# Design review: an antibody Fv against DNA polymerase III

Target, DNA polymerase III from Pseudomonadota (possibly a single domain): MSNFILYDYAALLSANPNKWWQDYIINSTNILFKFLYKENLISVFPFDENGNVIENFILNSCDVDSACIELFRKSVPNWRKAHDRGTPIEKITILEKGLAKIRTANSLK

Starting Fv: VH: EVQLVESGGGLVQPGGSLRLSCAASGFTFSKYEIHWVRQAPGKGLEWVGALTKVIGPIYNSNLKSRFTISRDTSKNTVYLQMNSLRAEDTAVYYCARGSLGRNHGTLDYWGQGTLVTVSS VL: DIQMTQSPSSLSASVGDRVTITCRASESISSRLSWYQQKPGKAPKLLIYNANTLQSGVPSRFSGSGSGTDFTLTISSLQPEDFATYYCKQRYRQDFTFGQGTKVEIK

Modelled complex:
Amino acid sequence: MSNFILYDYAALLSANPNKWWQDYIINSTNILFKFLYKENLISVFPFDENGNVIENFILNSCDVDSACIELFRKSVPNWRKAHDRGTPIEKITILEKGLAKIRTANSLK
Amino acid sequence: EVQLVESGGGLVQPGGSLRLSCAASGFTFSKYEIHWVRQAPGKGLEWVGALTKVIGPIYNSNLKSRFTISRDTSKNTVYLQMNSLRAEDTAVYYCARGSLGRNHGTLDYWGQGTLVTVSS
Amino acid sequence: DIQMTQSPSSLSASVGDRVTITCRASESISSRLSWYQQKPGKAPKLLIYNANTLQSGVPSRFSGSGSGTDFTLTISSLQPEDFATYYCKQRYRQDFTFGQGTKVEIK
Repeated sequence: MSNFILYDYAALLSANPNKWWQDYIINSTNILFKFLYKENLISVFPFDENGNVIENFILNSCDVDSACIELFRKSVPNWRKAHDRGTPIEKITILEKGLAKIRTANSLK
Repeated sequence: EVQLVESGGGLVQPGGSLRLSCAASGFTFSKYEIHWVRQAPGKGLEWVGALTKVIGPIYNSNLKSRFTISRDTSKNTVYLQMNSLRAEDTAVYYCARGSLGRNHGTLDYWGQGTLVTVSS
Repeated sequence: DIQMTQSPSSLSASVGDRVTITCRASESISSRLSWYQQKPGKAPKLLIYNANTLQSGVPSRFSGSGSGTDFTLTISSLQPEDFATYYCKQRYRQDFTFGQGTKVEIK
């Protein structure tokens, strides 16, 4: 469909000025985008020389695989909810299983 | 002044293993990534994979199970470990310097290459 | 994988000729394409990146154009040192892929 913003790093950071929120968004963004790039879900290399997602990064739908859009609909929110319930943010099993399900479903179409 | 020197090529039997090295100098290693690209005799160029300090190695999907890219943390050296070698892996292997960030995947300096021959 | 198809596979030209080489991607790659020159027995050399940006030190007779799926490398006035094989490469999506090459020979 039309192009839209899938991830707005600056907007997420600005949602809460507290250090715990800032640290959480920075850390989870880095983990998420390492996964997205390693799985070939995005066509943009979003990292600076230190391995951090660049300041004010925006992920547009035109720069992603369709599986990435599906991942953001359910698996990414669920991964964040699991963290809210005490799961370490570094545990990306929800993202991995979500992607595997999406890829299996797409291969059956 | 930018220099990339490949070594470790040679003759190997099918099913064998070989480790190539890429020694880098003349630039700030942490601001770049190293790619491996190969070229079979009389053929075109094929991307093998890349090592970035920031996200680790990435690979050509057809080679991922047999090839591993790593670095020596004490040196500016990147390695290509090739296992279960086949005749079609016969090629000159180049290492090349790639930009980080928005120009990722653009290869601005190349080594002279090292020849790997896989033959009975 | 994104297939990159170059045309022609080879061509013969004279010094001073205008030479045009095309590269077609099997799907849109935006402008994430580079052009490389390779002489026999030598490593490739970057000429153009981001479809139309000339690498430092590359003569201005080289130019690139295109976006999406169709890209062109142009040499406005061929020089003796330009006889080589030319490759395009996409960096839009892994696996990064090259075109099969275009050999430019002296007539």

The starting heavy chain meets target Tyr37, on a helix, and a loop carrying Phe45, Phe47 and Glu49. The light chain reaches target Tyr37, Asn40, Ser43, Cys62 and Asp63. Numbering is sequential along each chain.

All structures and binding effects here are predictions, not measurements. Each variant is built on and compared with the reference, the best design so far.

## 1. Heavy 54, 58; light 94

Histidine in place of heavy Val54, phenylalanine in place of heavy Ile58 and asparagine in place of light Gln94 weaken the predicted interaction. In the reference, CDR-H2 Val54 rests against target Phe45 and Phe47, while CDR-L3 Gln94 hydrogen-bonds to target Tyr37 and Asn40. The variant cannot be placed reliably, so the cause is unclear.

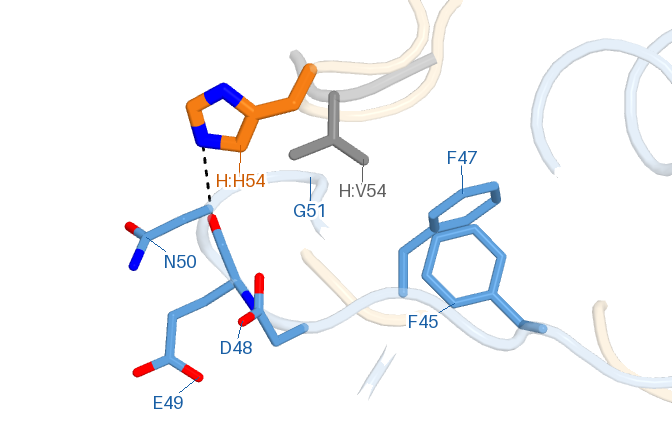
Histidine (orange) in place of heavy Val54 (gray), with target Phe45 and Phe47 (blue). In every panel, a dashed line is a polar contact in that particular model; a bond that most other predictions lack is treated as absent in the text.

## 2. Heavy 53, 100; light 94

With tryptophan in place of heavy Lys53, glycine in place of heavy Leu100 and phenylalanine in place of light Gln94, the modelled interface becomes stronger. Light Phe94 trades a hydrogen bond for packing against target Tyr37, a plausible aromatic match. Heavy Trp53 makes no lasting contact, and CDR-H3 Gly100 largely releases target Glu49. This becomes the reference.

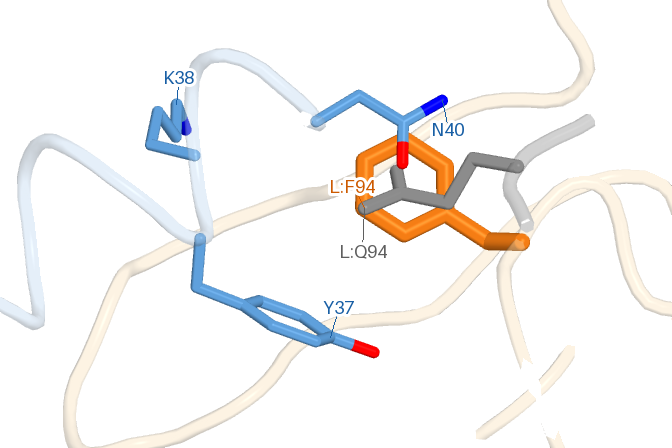
Phenylalanine in place of light Gln94, with target Tyr37 and Asn40.

## 3. Heavy 54, 104; light 92

The variant with phenylalanine in place of heavy Val54, heavy His104 and light Tyr92 is predicted to bind far worse. Its geometry is uncertain, but phenylalanine cannot reproduce the hydrogen bonds from heavy His104 to target Tyr37 or light Tyr92 to target Asp63.

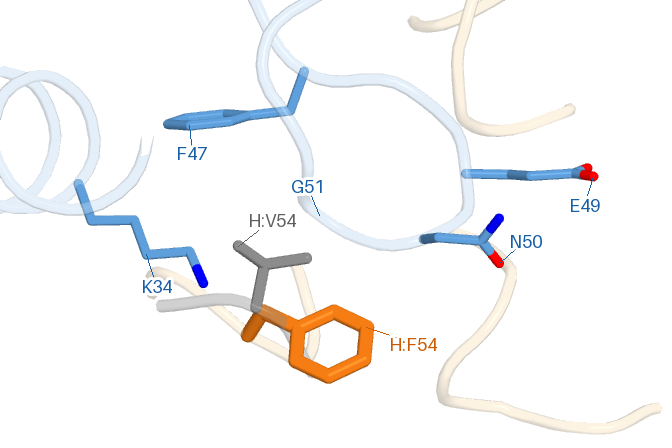
Phenylalanine in place of heavy Val54, with target Phe47 and Gly51.

## 4. Heavy 104; light 91, 92

Swapping in arginine for heavy His104, asparagine for light Arg91 and phenylalanine for light Tyr92 is expected to give a far stronger binder. CDR-H3 Arg104 keeps the hydrogen bond to target Tyr37, lies along Ser43 to Phe45 and bonds to the Ile42 and Ser43 backbone. Its length and hydrogen-bond donors probably suit this loop.

Light Phe92 gives up bonding to target Asp63 but gains packing against Val64 and Asp65, while light Asn91 makes little contact. Heavy Gly101 gains a backbone-to-backbone hydrogen bond with target Phe45. All three swaps carry forward.

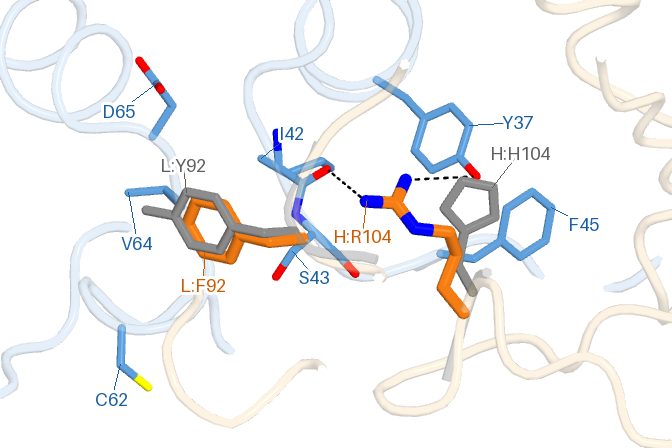
Arginine for heavy His104 and phenylalanine for light Tyr92, with target Tyr37, Ser43 and Val64.

## 5. Heavy 101; light 92, 94

With aspartate in place of both heavy Gly101 and light Phe92, and leucine in place of light Phe94, predicted affinity falls steeply. The Fv shifts, losing its backbone bond to target Phe45, and light Leu94 contacts target Lys38 instead of Tyr37 and Asn40. Light Asp92 sits near target Asp65, suggesting repulsion.

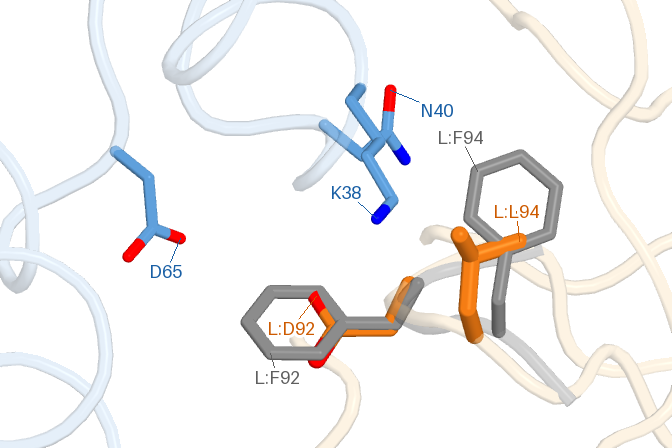
Aspartate for light Phe92 and leucine for light Phe94, with target Lys38, Asn40 and Asp65.

## 6. Heavy 52, 55; light 53

With asparagine in place of heavy Thr52, valine in place of heavy Ile55 and lysine in place of light Thr53, the modelled grip improves. In CDR-H2, Asn52 still meets target Phe45, and the smaller Val55 retains only target Tyr37. Light Lys53, in CDR-L2, has no stable contact. Heavy Trp53 now engages target Phe45 and Asp48, so the loop may sit better. This becomes the reference.

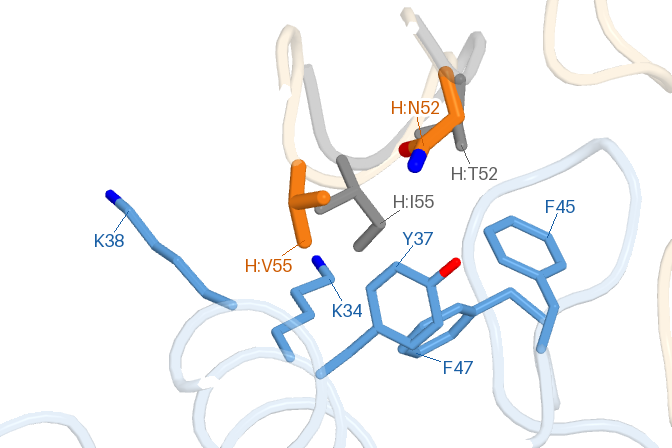
Valine for heavy Ile55 and asparagine for heavy Thr52, with target Tyr37 and Phe45.

## 7. Heavy 100, 101; light 94

Serine in place of heavy Gly100, with isoleucine in place of both heavy Gly101 and light Phe94, greatly weakens the predicted interaction. Heavy Ile101 loses the backbone bond to target Phe45, perhaps because a branched side chain prevents close approach. Light Ile94 holds target Asn40 but loses Tyr37.

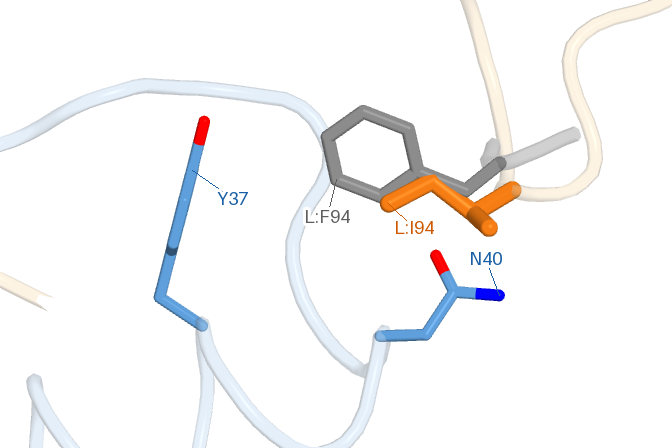
Isoleucine in place of light Phe94, with target Tyr37 and Asn40.

## 8. Heavy 53, 101; light 91

With asparagine in place of heavy Trp53, lysine in place of heavy Gly101 and tyrosine in place of light Asn91, the computed interface becomes much weaker. Heavy Asn53 loses tryptophan's hold on target Phe45, Asp48 and Glu49, and heavy Lys101 lacks glycine's backbone bond. Light 91 remains marginal.

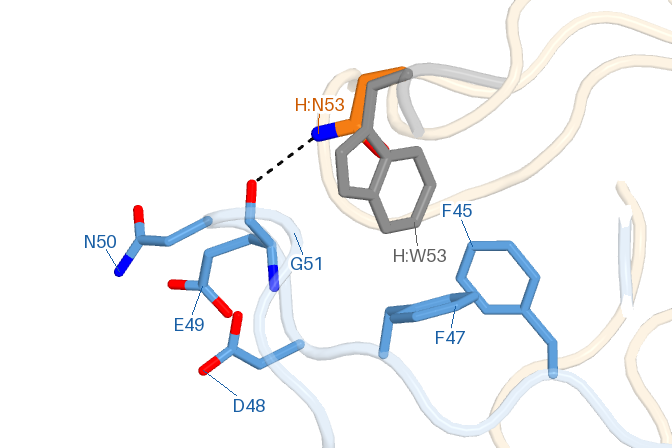
Asparagine in place of heavy Trp53, with target Phe45, Asp48 and Glu49.

## 9. Heavy 54, 101; light 30

The variant with phenylalanine in place of heavy Val54, asparagine in place of heavy Gly101 and methionine in place of light Ser30 is predicted to bind far worse. No dependable structure emerges. Both heavy positions contact target Phe45 in the reference, so crowding is possible.

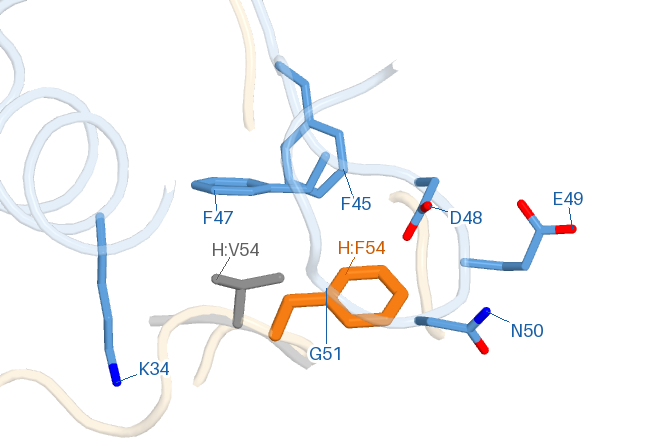
Phenylalanine in place of heavy Val54, with target Lys34, Phe45 and Phe47.

## 10. Heavy 54, 58, 102

Swapping in tyrosine for heavy Val54, leucine for heavy Ile58 and leucine for heavy Arg102 is expected to leave a far weaker binder. The new contacts are unresolved, but leucine cannot supply the salt bridge from CDR-H3 Arg102 to target Asp63.

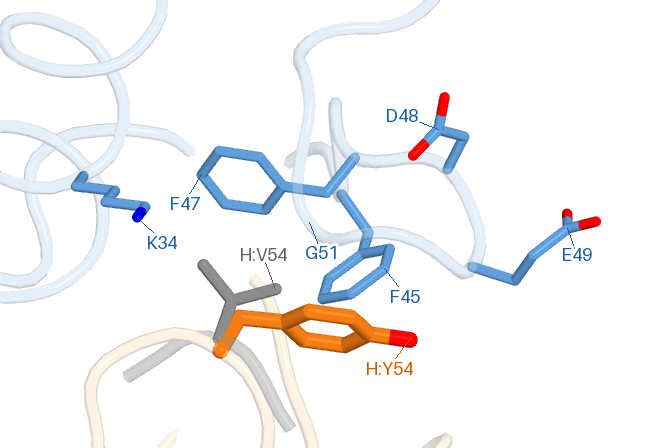
Tyrosine in place of heavy Val54, with target Lys34, Phe45 and Phe47.

## 11. Heavy 33, 53; light 30

With phenylalanine in place of both heavy Glu33 and heavy Trp53, and tyrosine in place of light Ser30, predicted affinity drops sharply. CDR-H1 Phe33 contacts target Tyr37 without glutamate's hydrogen bond, and heavy Phe53 loses the bonds to the target's Asp48 and Glu49 backbone. Nonpolar contact apparently does not compensate.

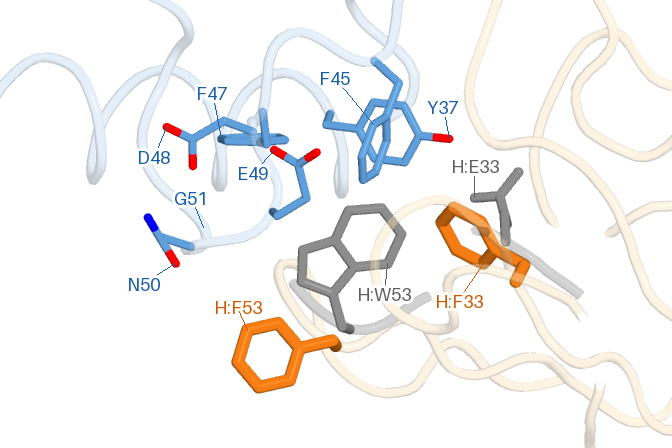
Phenylalanine for heavy Trp53 and Glu33, with target Tyr37, Asp48 and Glu49.

## 12. Heavy 53, 56; light 31

With lysine in place of heavy Trp53, proline in place of heavy Gly56 and asparagine in place of light Ser31, the modelled grip tightens. The restored heavy Lys53 bonds to target Glu49's backbone, as heavy Ser30 now does, and its charge may suit this acidic loop. Neither other swap makes lasting contact, though proline may stiffen CDR-H2. This becomes the reference.

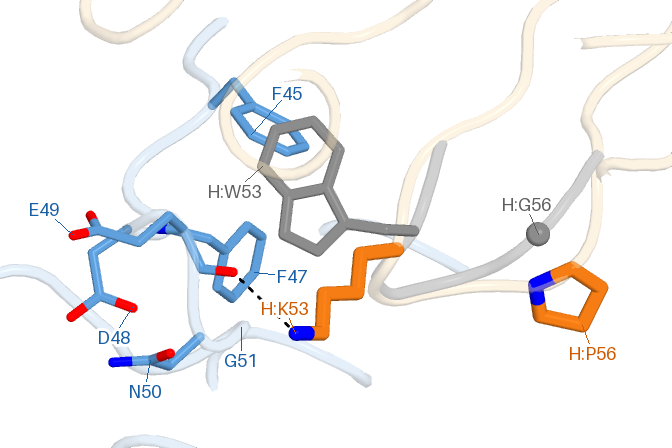
Lysine for heavy Trp53 and proline for heavy Gly56, with target Glu49 and Asn50.

## 13. Heavy 31, 52, 53

Arginine in place of both heavy Lys31 and heavy Asn52, with leucine in place of heavy Lys53, greatly weakens the predicted interaction. Heavy Arg52 reaches target Tyr37 and Lys38 instead of Phe45, and heavy Leu53 leaves target Glu49. Heavy Ser30 and Arg104 also lose hydrogen bonds, suggesting wider disruption.

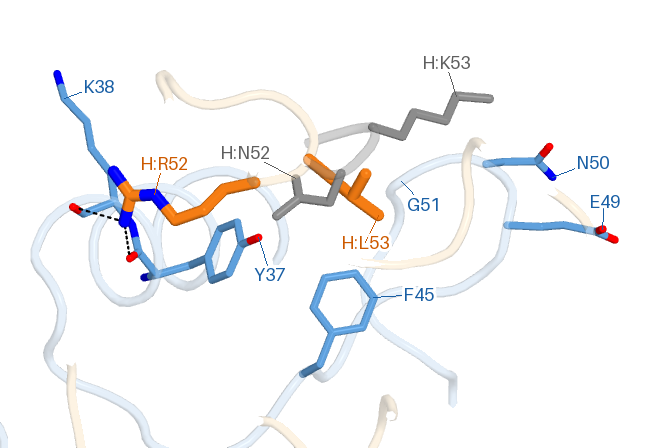
Leucine for heavy Lys53 and arginine for heavy Asn52, with target Tyr37, Phe45 and Glu49.

## 14. Heavy 54; light 92, 93

With leucine in place of heavy Val54, valine in place of light Phe92 and asparagine in place of light Arg93, the computed interface becomes much weaker. Placement is unreliable, but the light swaps remove both a ring and a salt bridge that engage target Asp65.

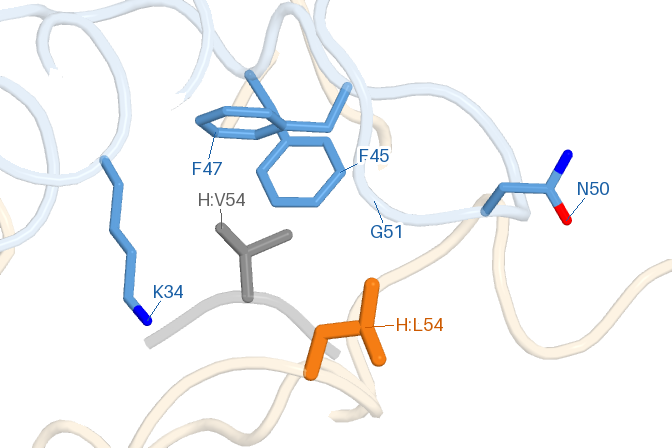
Leucine for heavy Val54, overlaid on the reference pose, with target Lys34 and Phe47.

## 15. Heavy 102, 104; light 94

The variant with proline in place of heavy Arg102, lysine in place of heavy Arg104 and glutamine in place of light Phe94 is predicted to bind far worse. Without a trustworthy structure the cause stays open, though proline cannot pair with target Asp63 and may distort CDR-H3.

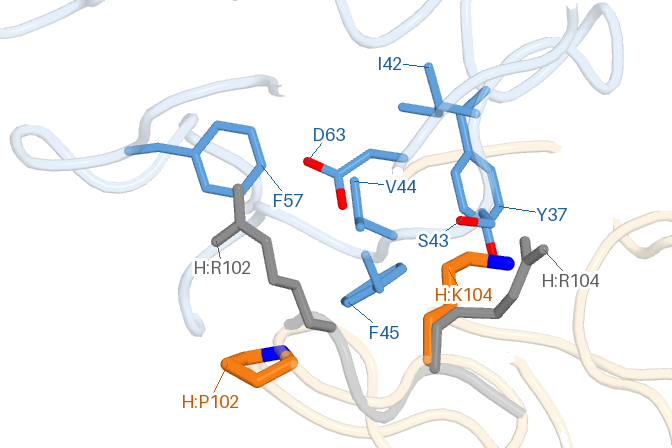
Lysine for heavy Arg104 and proline for heavy Arg102, overlaid on the reference pose, with target Tyr37 and Asp63.

## 16. Heavy 52, 102; light 94

Swapping in leucine for heavy Asn52, lysine for heavy Arg102 and tyrosine for light Phe94 is expected to leave a far weaker binder. Lysine may not bridge target Asp63 and the target's Ile58 backbone as arginine does, but the geometry is uncertain and any swap could be responsible.

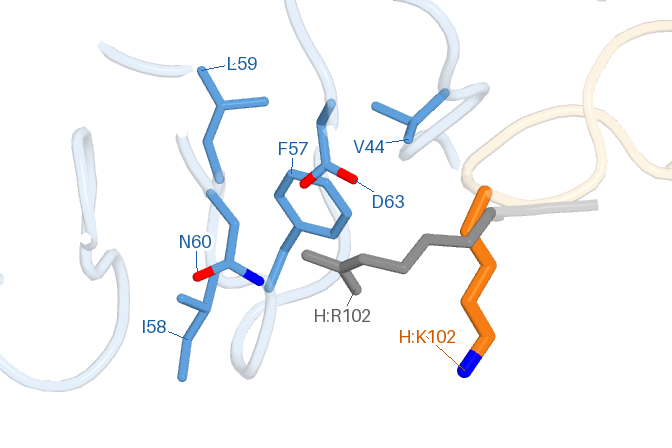
Lysine for heavy Arg102, overlaid on the reference pose, with target Ile58 and Asp63.

## 17. Heavy 100; light 30, 93

With tyrosine in place of heavy Gly100, threonine in place of light Ser30 and lysine in place of light Arg93, predicted affinity is roughly preserved. Light Lys93 keeps the salt bridge to target Asp65. Heavy Tyr100 gains target Phe45 and CDR-L1 Thr30 gains target Cys62, perhaps offsetting heavy Glu33's lost bond to target Tyr37. The reference stands.

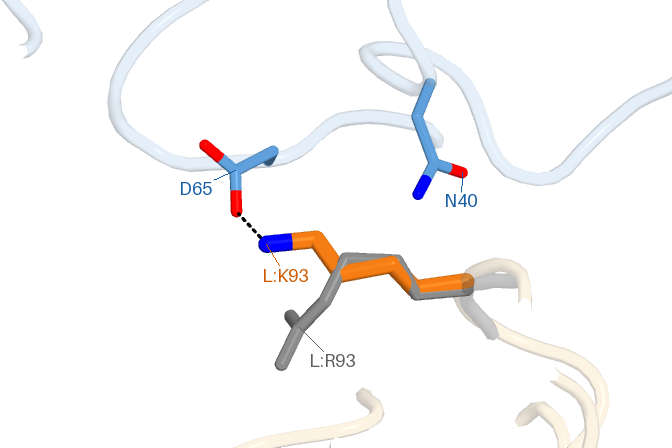
Lysine in place of light Arg93, with target Asn40 and Asp65.

## 18. Heavy 101, 104; light 94

With lysine in place of heavy Gly101, leucine in place of heavy Arg104 and tryptophan in place of light Phe94, the modelled grip is far worse. Light Trp94 keeps phenylalanine's contacts, but the Fv shifts, and heavy 33, 101 and 104 lose their hydrogen bonds to target Tyr37 or Phe45.

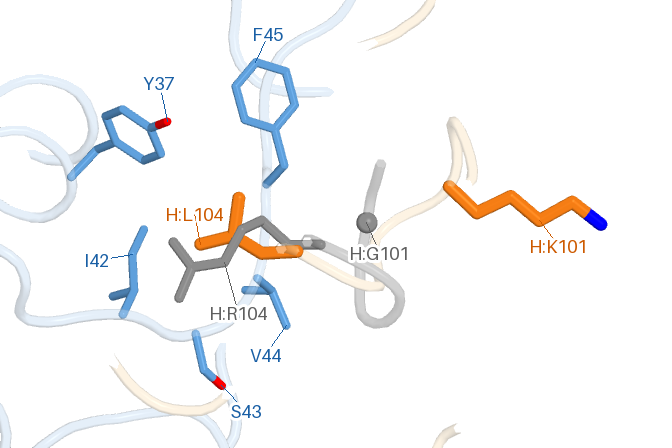
Leucine for heavy Arg104 and lysine for heavy Gly101, with target Tyr37 and Phe45.

## What the target wants

Variant 12 is the best overall, predicted to bind far better than the start: VH: EVQLVESGGGLVQPGGSLRLSCAASGFTFSKYEIHWVRQAPGKGLEWVGALNKVVPPIYNSNLKSRFTISRDTSKNTVYLQMNSLRAEDTAVYYCARGSGGRNRGTLDYWGQGTLVTVSS VL: DIQMTQSPSSLSASVGDRVTITCRASESISNRLSWYQQKPGKAPKLLIYNANKLQSGVPSRFSGSGSGTDFTLTISSLQPEDFATYYCKQNFRFDFTFGQGTKVEIK

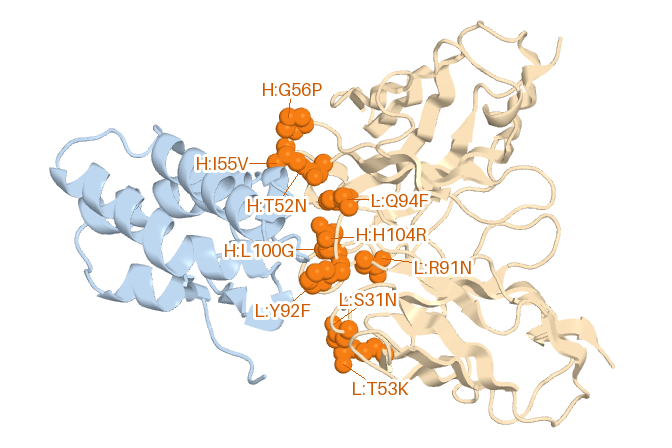
The final complex, target pale blue and binder pale orange, with side chains that differ from the start as orange spheres.

The predictions favor a CDR-H3 with glycine at heavy 101 against target Phe45's backbone, arginine at heavy 102 for target Asp63, and arginine at heavy 104 along target Tyr37 and Ser43 to Phe45. Nearby, they favor hydrogen-bonding side chains at heavy 33 and 53, and compact valines at heavy 54 and 55. In CDR-L3, they favor phenylalanines at light 92 and 94, beside target Val64 and Tyr37 respectively, flanking a positive charge for target Asp65.

They argue against enlarging heavy 54 or 101, replacing heavy Arg102, or placing an acid beside target Asp65. Because swaps always come in groups, each preference remains an inference.